The target is a DUF2489 domain-containing protein from Burkholderiales: MNEREMTERRRLVELAHAMLDGKLSFLEGAVQVHAIKNRLIGIAERDPDFDAFLTIMSETDHLPLEAQRLLWAPEALARLEPEFKRTEEWAKSFAPQACRKLIARFDTVGGESDDA

The starting binder is an antibody Fv: VH: EVQLQESGPSLVKPSQTLSLTCSVTGDSIAPGFVSWIRKFPGNKLEYMGYITAIGDTDYHPSLKSRISITRDTSKNQYYLQLNSVTTEDTATYYCARGSLKYWGQGTSVTVSS VL: DIVLTQSPATLSVTPGDSVSLSCRASQSIYKVLHWYQQKSHESPRLLIKYANQLQSGIPSRFSGSGSGTDFTLSINSVETEDFGMYFCQQILNYPLTFGGGTKLEIK

The site is mostly helical. It spans target residues H34 to D61, with E45, R46 and D61 in loops, and a second stretch from E83 to K101 that includes the aromatic W90 and F94. Numbering runs sequentially along each chain, not by an antibody convention.

All structures and binding outcomes here are predictions, with no affinity measurements behind them. Each mutant is built on, and compared with, the best design so far, called the reference. The first reference is the starting Fv, which the model cannot place reliably on the target.

## Mutant 1: light-chain 94

Light-chain Y94→F removes a hydroxyl in CDR-L3, where no contacts can yet be assigned. With this change, the binder is predicted to bind less readily. Its placement stays uncertain, so contacts offer no explanation.

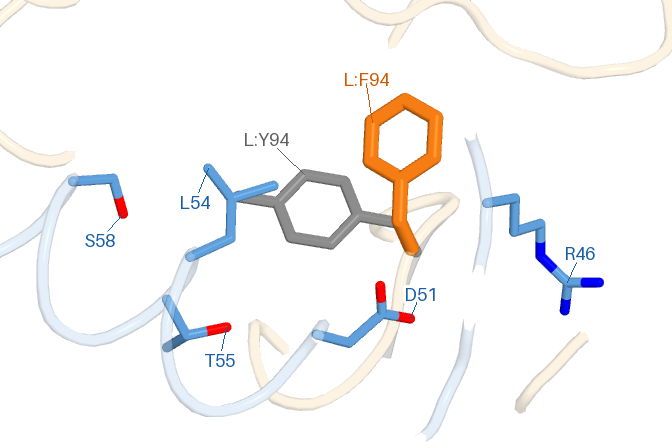
Light-chain Y94→F, old side chain gray and new orange, with target R46, D51 and L54 among the residues in blue. In every panel, a dashed line is a polar contact in that particular model; the text goes by what most predictions agree on, which may be fewer bonds.

## Mutant 2: light-chain 95

Light-chain P95→V replaces the neighboring proline, also without known contacts. As far as predicted binding goes, this is detrimental. The pose remains unresolved, though proline may help shape this loop.

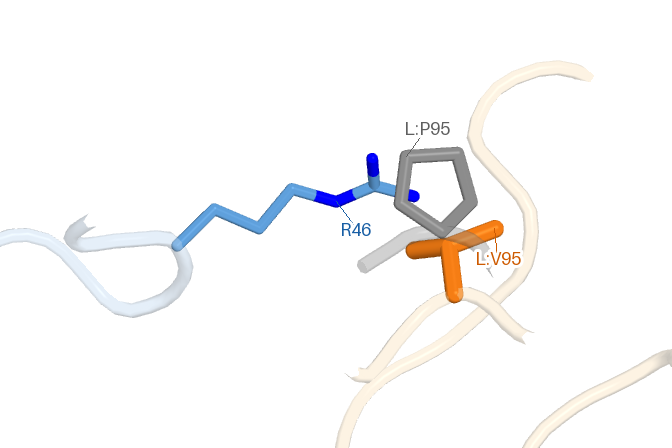
Light-chain P95→V with target R46.

## Mutant 3: heavy-chain 99, light-chain 50

Heavy-chain S99→R adds positive charge to CDR-H3, while light-chain Y50→L removes a ring from CDR-L2. If both were made, binding would be expected to suffer. No dependable pose emerges, and their effects cannot be separated.

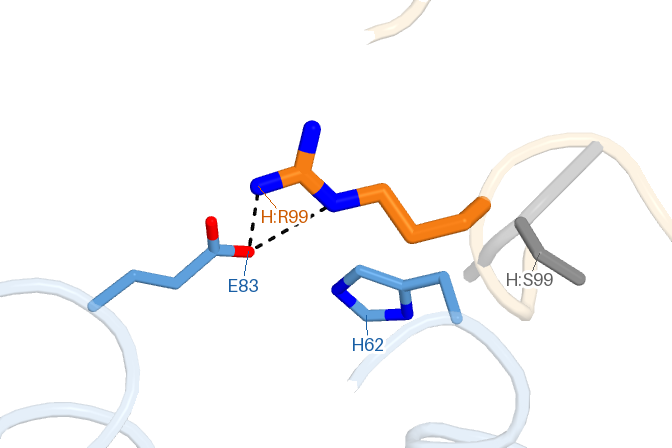
Heavy-chain S99→R with target H62 and E83, the old binder laid onto the new pose.

## Mutant 4: heavy-chain 57 and 99

Heavy-chain S99→D tries the opposite charge, alongside heavy-chain T57→S in CDR-H2. Given these changes, predicted binding drops. There is still no trustworthy interface to interpret.

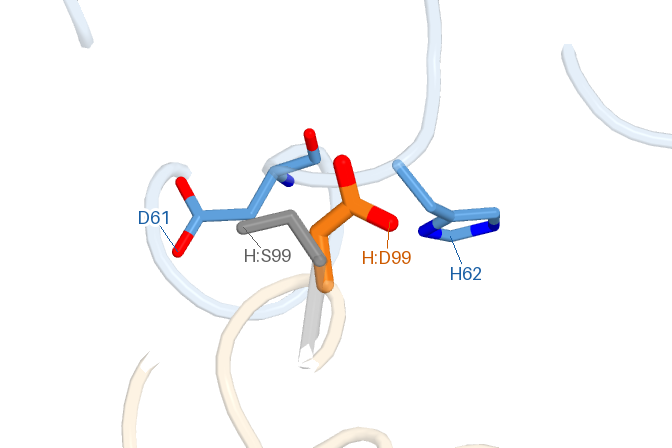
Heavy-chain S99→D with target D61 and H62, the old binder laid onto the new pose.

## Mutant 5: light-chain 30 and 94

Light-chain Y30→H, in CDR-L1, joins light-chain Y94→F. There is reason to expect weaker binding. Neither residue can be assigned a partner.

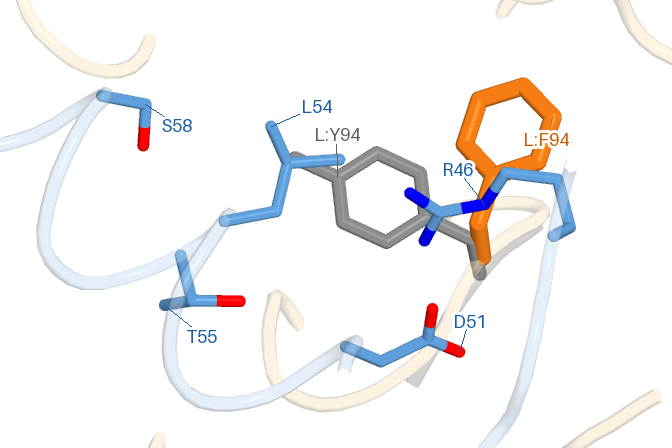
Light-chain Y94→F with target R46, D51 and L54.

## Mutant 6: heavy-chain 58

Heavy-chain D58→E lengthens an acidic side chain in CDR-H2. The binder is now predicted to bind less readily. Docking remains unsettled, and the starting Fv is still the reference.

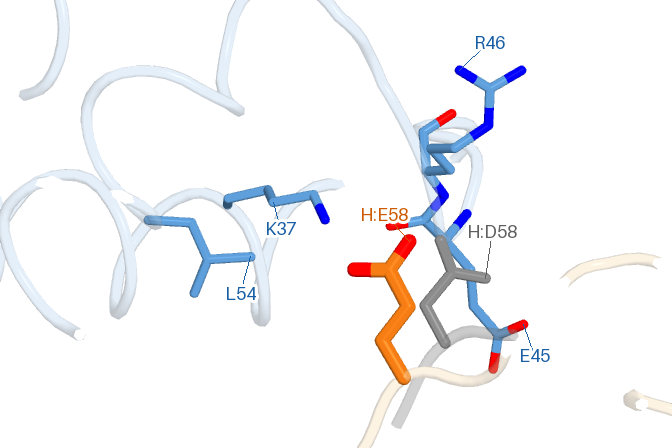
Heavy-chain D58→E with target K37, E45 and R46.

## Mutant 7: heavy-chain 100

Heavy-chain L100→Y puts an aromatic ring in CDR-H3, in place of a leucine with no assignable contacts. For predicted binding, this is highly beneficial, and the mutant becomes the reference.

The Fv now has a credible pose, yet the tyrosine only grazes target E59. So little contact hardly explains the gain; the ring may instead support the loop or the pairing of the chains.

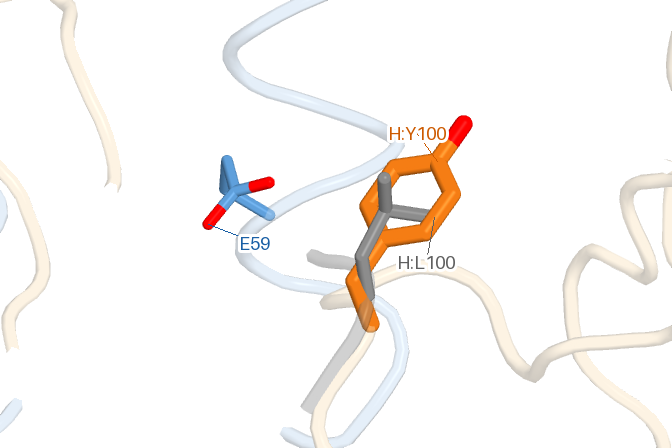
Heavy-chain L100→Y with target E59.

## Mutant 8: light-chain 33, 93 and 94

Light-chain L33→F, N93→R and Y94→F come together. L33 has no lasting target contact, and N93 hydrogen-bonds to target D51. Y94 rests against target D51 and L54, with backbone hydrogen bonds to R46 and D51. With these changes, binding would be expected to improve, so all are carried forward.

Light-chain F33 also makes no lasting contact. R93 hydrogen-bonds to the backbone of target P48, though it approaches the similarly charged target K101. Light-chain F94 lies against target R46, D51 and L54 and keeps the backbone bond to D51. Target E59 loses its packing with heavy-chain S99 and its salt bridge with light-chain K49.

Broader CDR-L3 packing may help, but no single change can be credited, and Y94→F alone was unfavorable in the starting Fv.

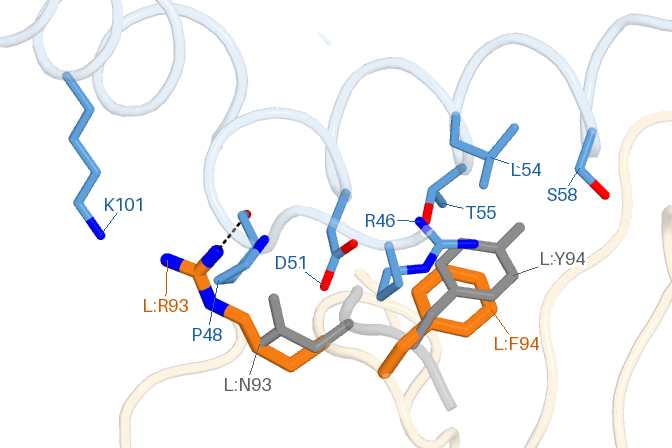
Light-chain Y94→F and N93→R with target R46, P48, D51, L54 and K101.

## Mutant 9: heavy-chain 98, light-chain 96

Heavy-chain G98→S accompanies light-chain L96→R. The glycine's backbone hydrogen-bonds to target S58, while the leucine has no consistent partner. Given this pair, predicted binding rises, and both enter the reference.

Heavy-chain S98 now hydrogen-bonds to target D61, and light-chain R96 to target S58, although heavy-chain F33 loses contact with target M57. Hydrogen-bond donors plausibly suit this polar, acidic stretch.

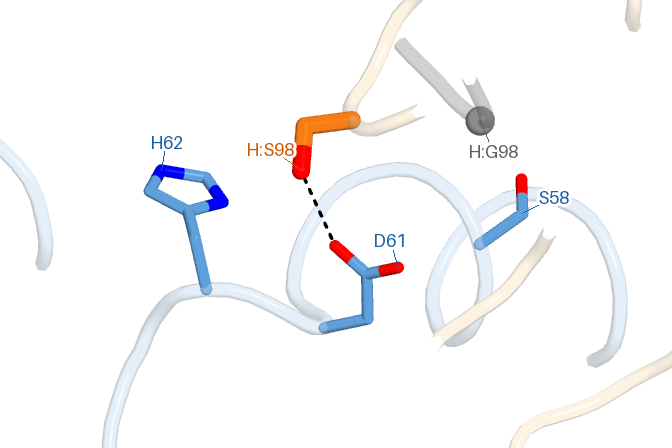
Heavy-chain G98→S with target S58, D61 and H62.

## Mutant 10: light-chain 91

Light-chain I91→L moves the branch of a side chain that presses against target T55 and E59; its backbone hydrogen-bonds to T55. Binding is expected to be neither stronger nor weaker, and the reference stands.

Leucine keeps the backbone bond but loses the packing. Shifts elsewhere may compensate, including a salt bridge from light-chain R93 to target D51.

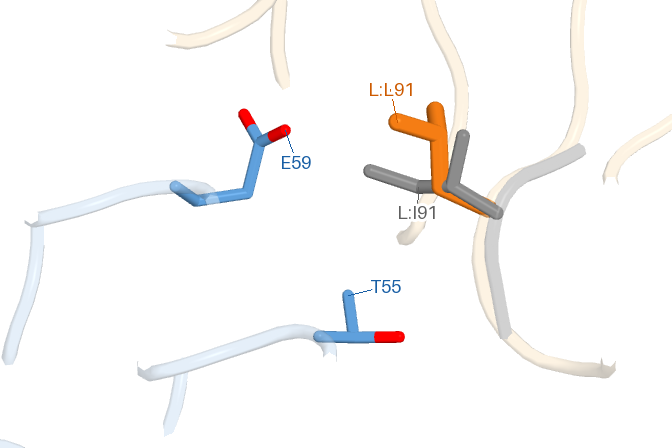
Light-chain I91→L with target T55 and E59.

## Mutant 11: heavy-chain 33

Heavy-chain F33→Q replaces a CDR-H1 ring that sits against target L54 and S58, with a backbone hydrogen bond to D61. The binder is now predicted to bind far less readily.

Glutamine keeps that bond and touches target S58 and D61, but no longer covers L54. Heavy-chain S98 also loses its bond to D61. A flexible polar side chain is probably a poor substitute for a ring against leucine.

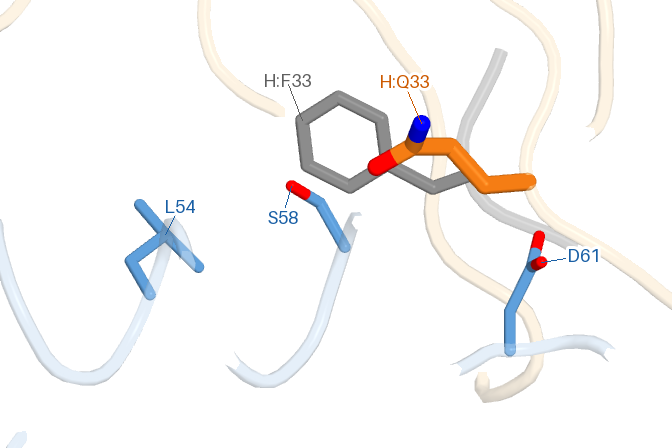
Heavy-chain F33→Q with target L54, S58 and D61.

## Mutant 12: light-chain 30, 32 and 91

Light-chain Y30→A and V32→A join I91→L. Y30 leans on target F94, V32 on target W90 and F94, and I91 on target T55 and E59. For predicted binding, the combination is about neutral and is not kept.

A30 still reaches target F94 and adds S93, A32 merely brushes W90, and L91 retains T55. Either CDR-L1 bulk matters little, or new contacts, such as heavy-chain F33 with target M57, offset its loss.

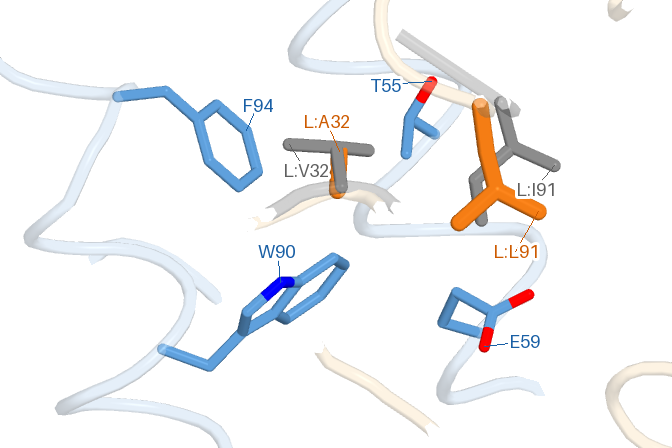
Light-chain I91→L and V32→A with target T55, E59, W90 and F94.

## Mutant 13: light-chain 91

Light-chain I91→R puts a positive charge where isoleucine meets target T55 and E59. If it were made, binding would be expected to weaken.

Arginine keeps the backbone bond to T55 and forms a salt bridge with E59. However, hydrogen bonds vanish between light-chain Y50 and target E59, heavy-chain S98 and target D61, and heavy-chain D56 and target H34. The long side chain may disturb more than its salt bridge repays.

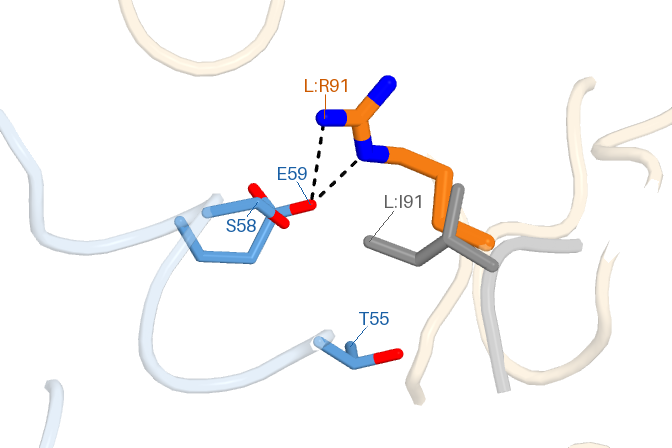
Light-chain I91→R with target T55, S58 and E59.

## Mutant 14: heavy-chain 58, light-chain 30 and 50

Heavy-chain D58→Q comes with light-chain Y30→R and Y50→L. D58 lies near target E45, another acid, and Y30 touches target F94. Y50 hydrogen-bonds to target E59 and nestles against E59 and W90. Given these changes, predicted binding drops sharply.

Q58 bonds to the backbone of target E45, and R30 keeps its packing while bonding to target Q97. L50 still packs but cannot hydrogen-bond to E59, and light-chain K31 loses its backbone bond to target W90. Losing the tyrosine at 50 is a plausible cause, though it is never tested alone.

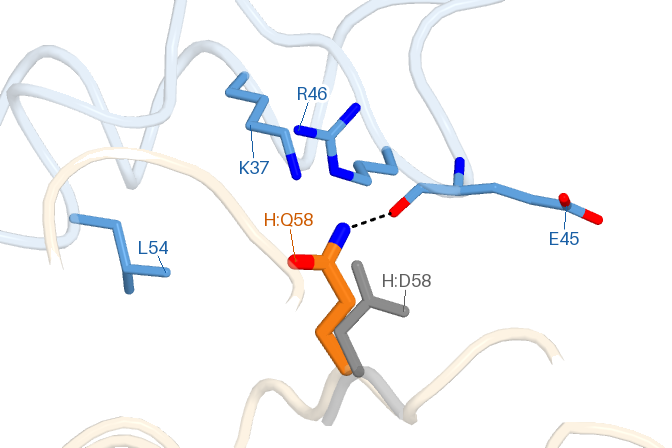
Heavy-chain D58→Q with target K37, E45 and R46.

## Mutant 15: light-chain 53 and 96

Light-chain Q53→I, in CDR-L2, is paired with R96→L. Q53 skims target R86, and R96 hydrogen-bonds to target S58. There is reason to expect weaker binding.

I53 now packs against R86, but L96 finds no stable partner. Heavy-chain K64 also loses its salt bridge to target E45, and light-chain L92 its contact with target F94. This fits a useful role for arginine at 96 without isolating it.

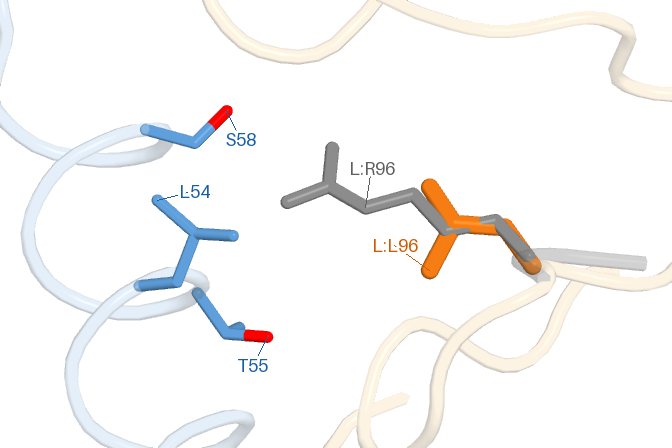
Light-chain R96→L with target L54, T55 and S58.

## Mutant 16: heavy-chain 33 and 56

Heavy-chain F33→E and D56→N add one charge and remove another. F33 covers target L54 and S58 and bonds through its backbone to D61; D56 hydrogen-bonds to target H34 and N38. The binder is predicted to bind less readily.

E33 hydrogen-bonds to S58 but gives up L54 and D61, while N56 makes only glancing contact with its former partners. Heavy-chain Y50 also leaves target L54. As with glutamine at 33, poorer coverage of L54 may contribute.

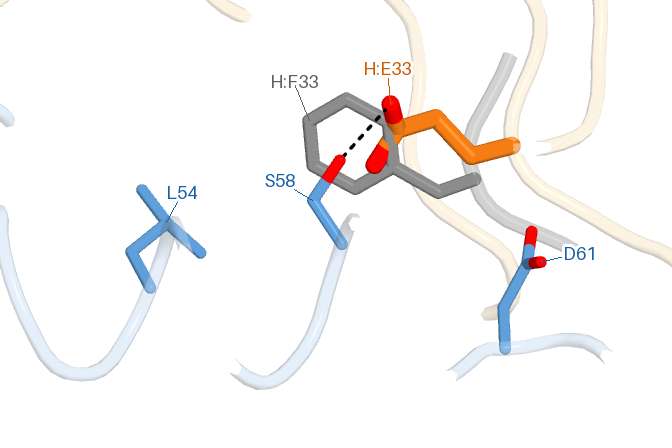
Heavy-chain F33→E with target L54, S58 and D61.

## What the target wants

The best design is mutant 9: VH: EVQLQESGPSLVKPSQTLSLTCSVTGDSIAPGFVSWIRKFPGNKLEYMGYITAIGDTDYHPSLKSRISITRDTSKNQYYLQLNSVTTEDTATYYCARSSYKYWGQGTSVTVSS VL: DIVLTQSPATLSVTPGDSVSLSCRASQSIYKVFHWYQQKSHESPRLLIKYANQLQSGIPSRFSGSGSGTDFTLSINSVETEDFGMYFCQQILRFPRTFGGGTKLEIK

It carries heavy-chain G98→S and L100→Y, and light-chain L33→F, N93→R, Y94→F and L96→R. It has a confidently modelled interface and is predicted to bind far better than the start.

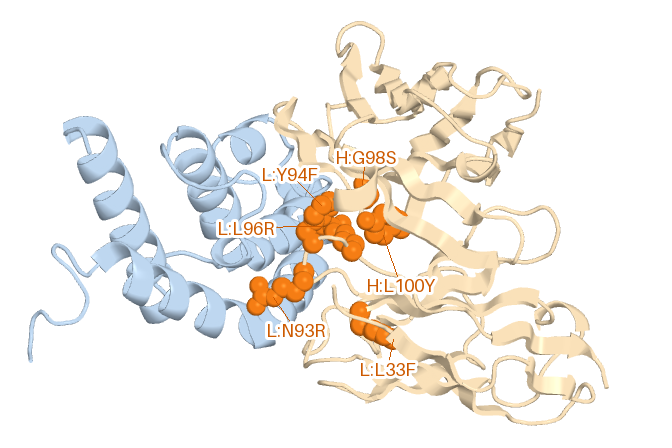
The final complex, target pale blue and binder pale orange, with side chains that differ from the start as orange spheres.

The predictions favor aromatic rings at heavy-chain 33, against target L54, and at heavy-chain 100, despite its minimal target contact. They favor hydrogen-bond donors facing target S58, E59 and D61, supplied here by light-chain R96 and Y50 and heavy-chain S98 and S99, although these were only varied in combinations. Heavy-chain D56, bonded to target H34 and N38, and light-chain R93 and F94, along target R46 to D51, extend the interface.

Light-chain 91 accepts isoleucine or leucine beside target T55, and the CDR-L1 residues facing target W90 and F94 appear to tolerate smaller side chains. The predictions argue against glutamine or glutamate at heavy-chain 33, against arginine at light-chain 91, and against gaining a new polar contact at the cost of established ones.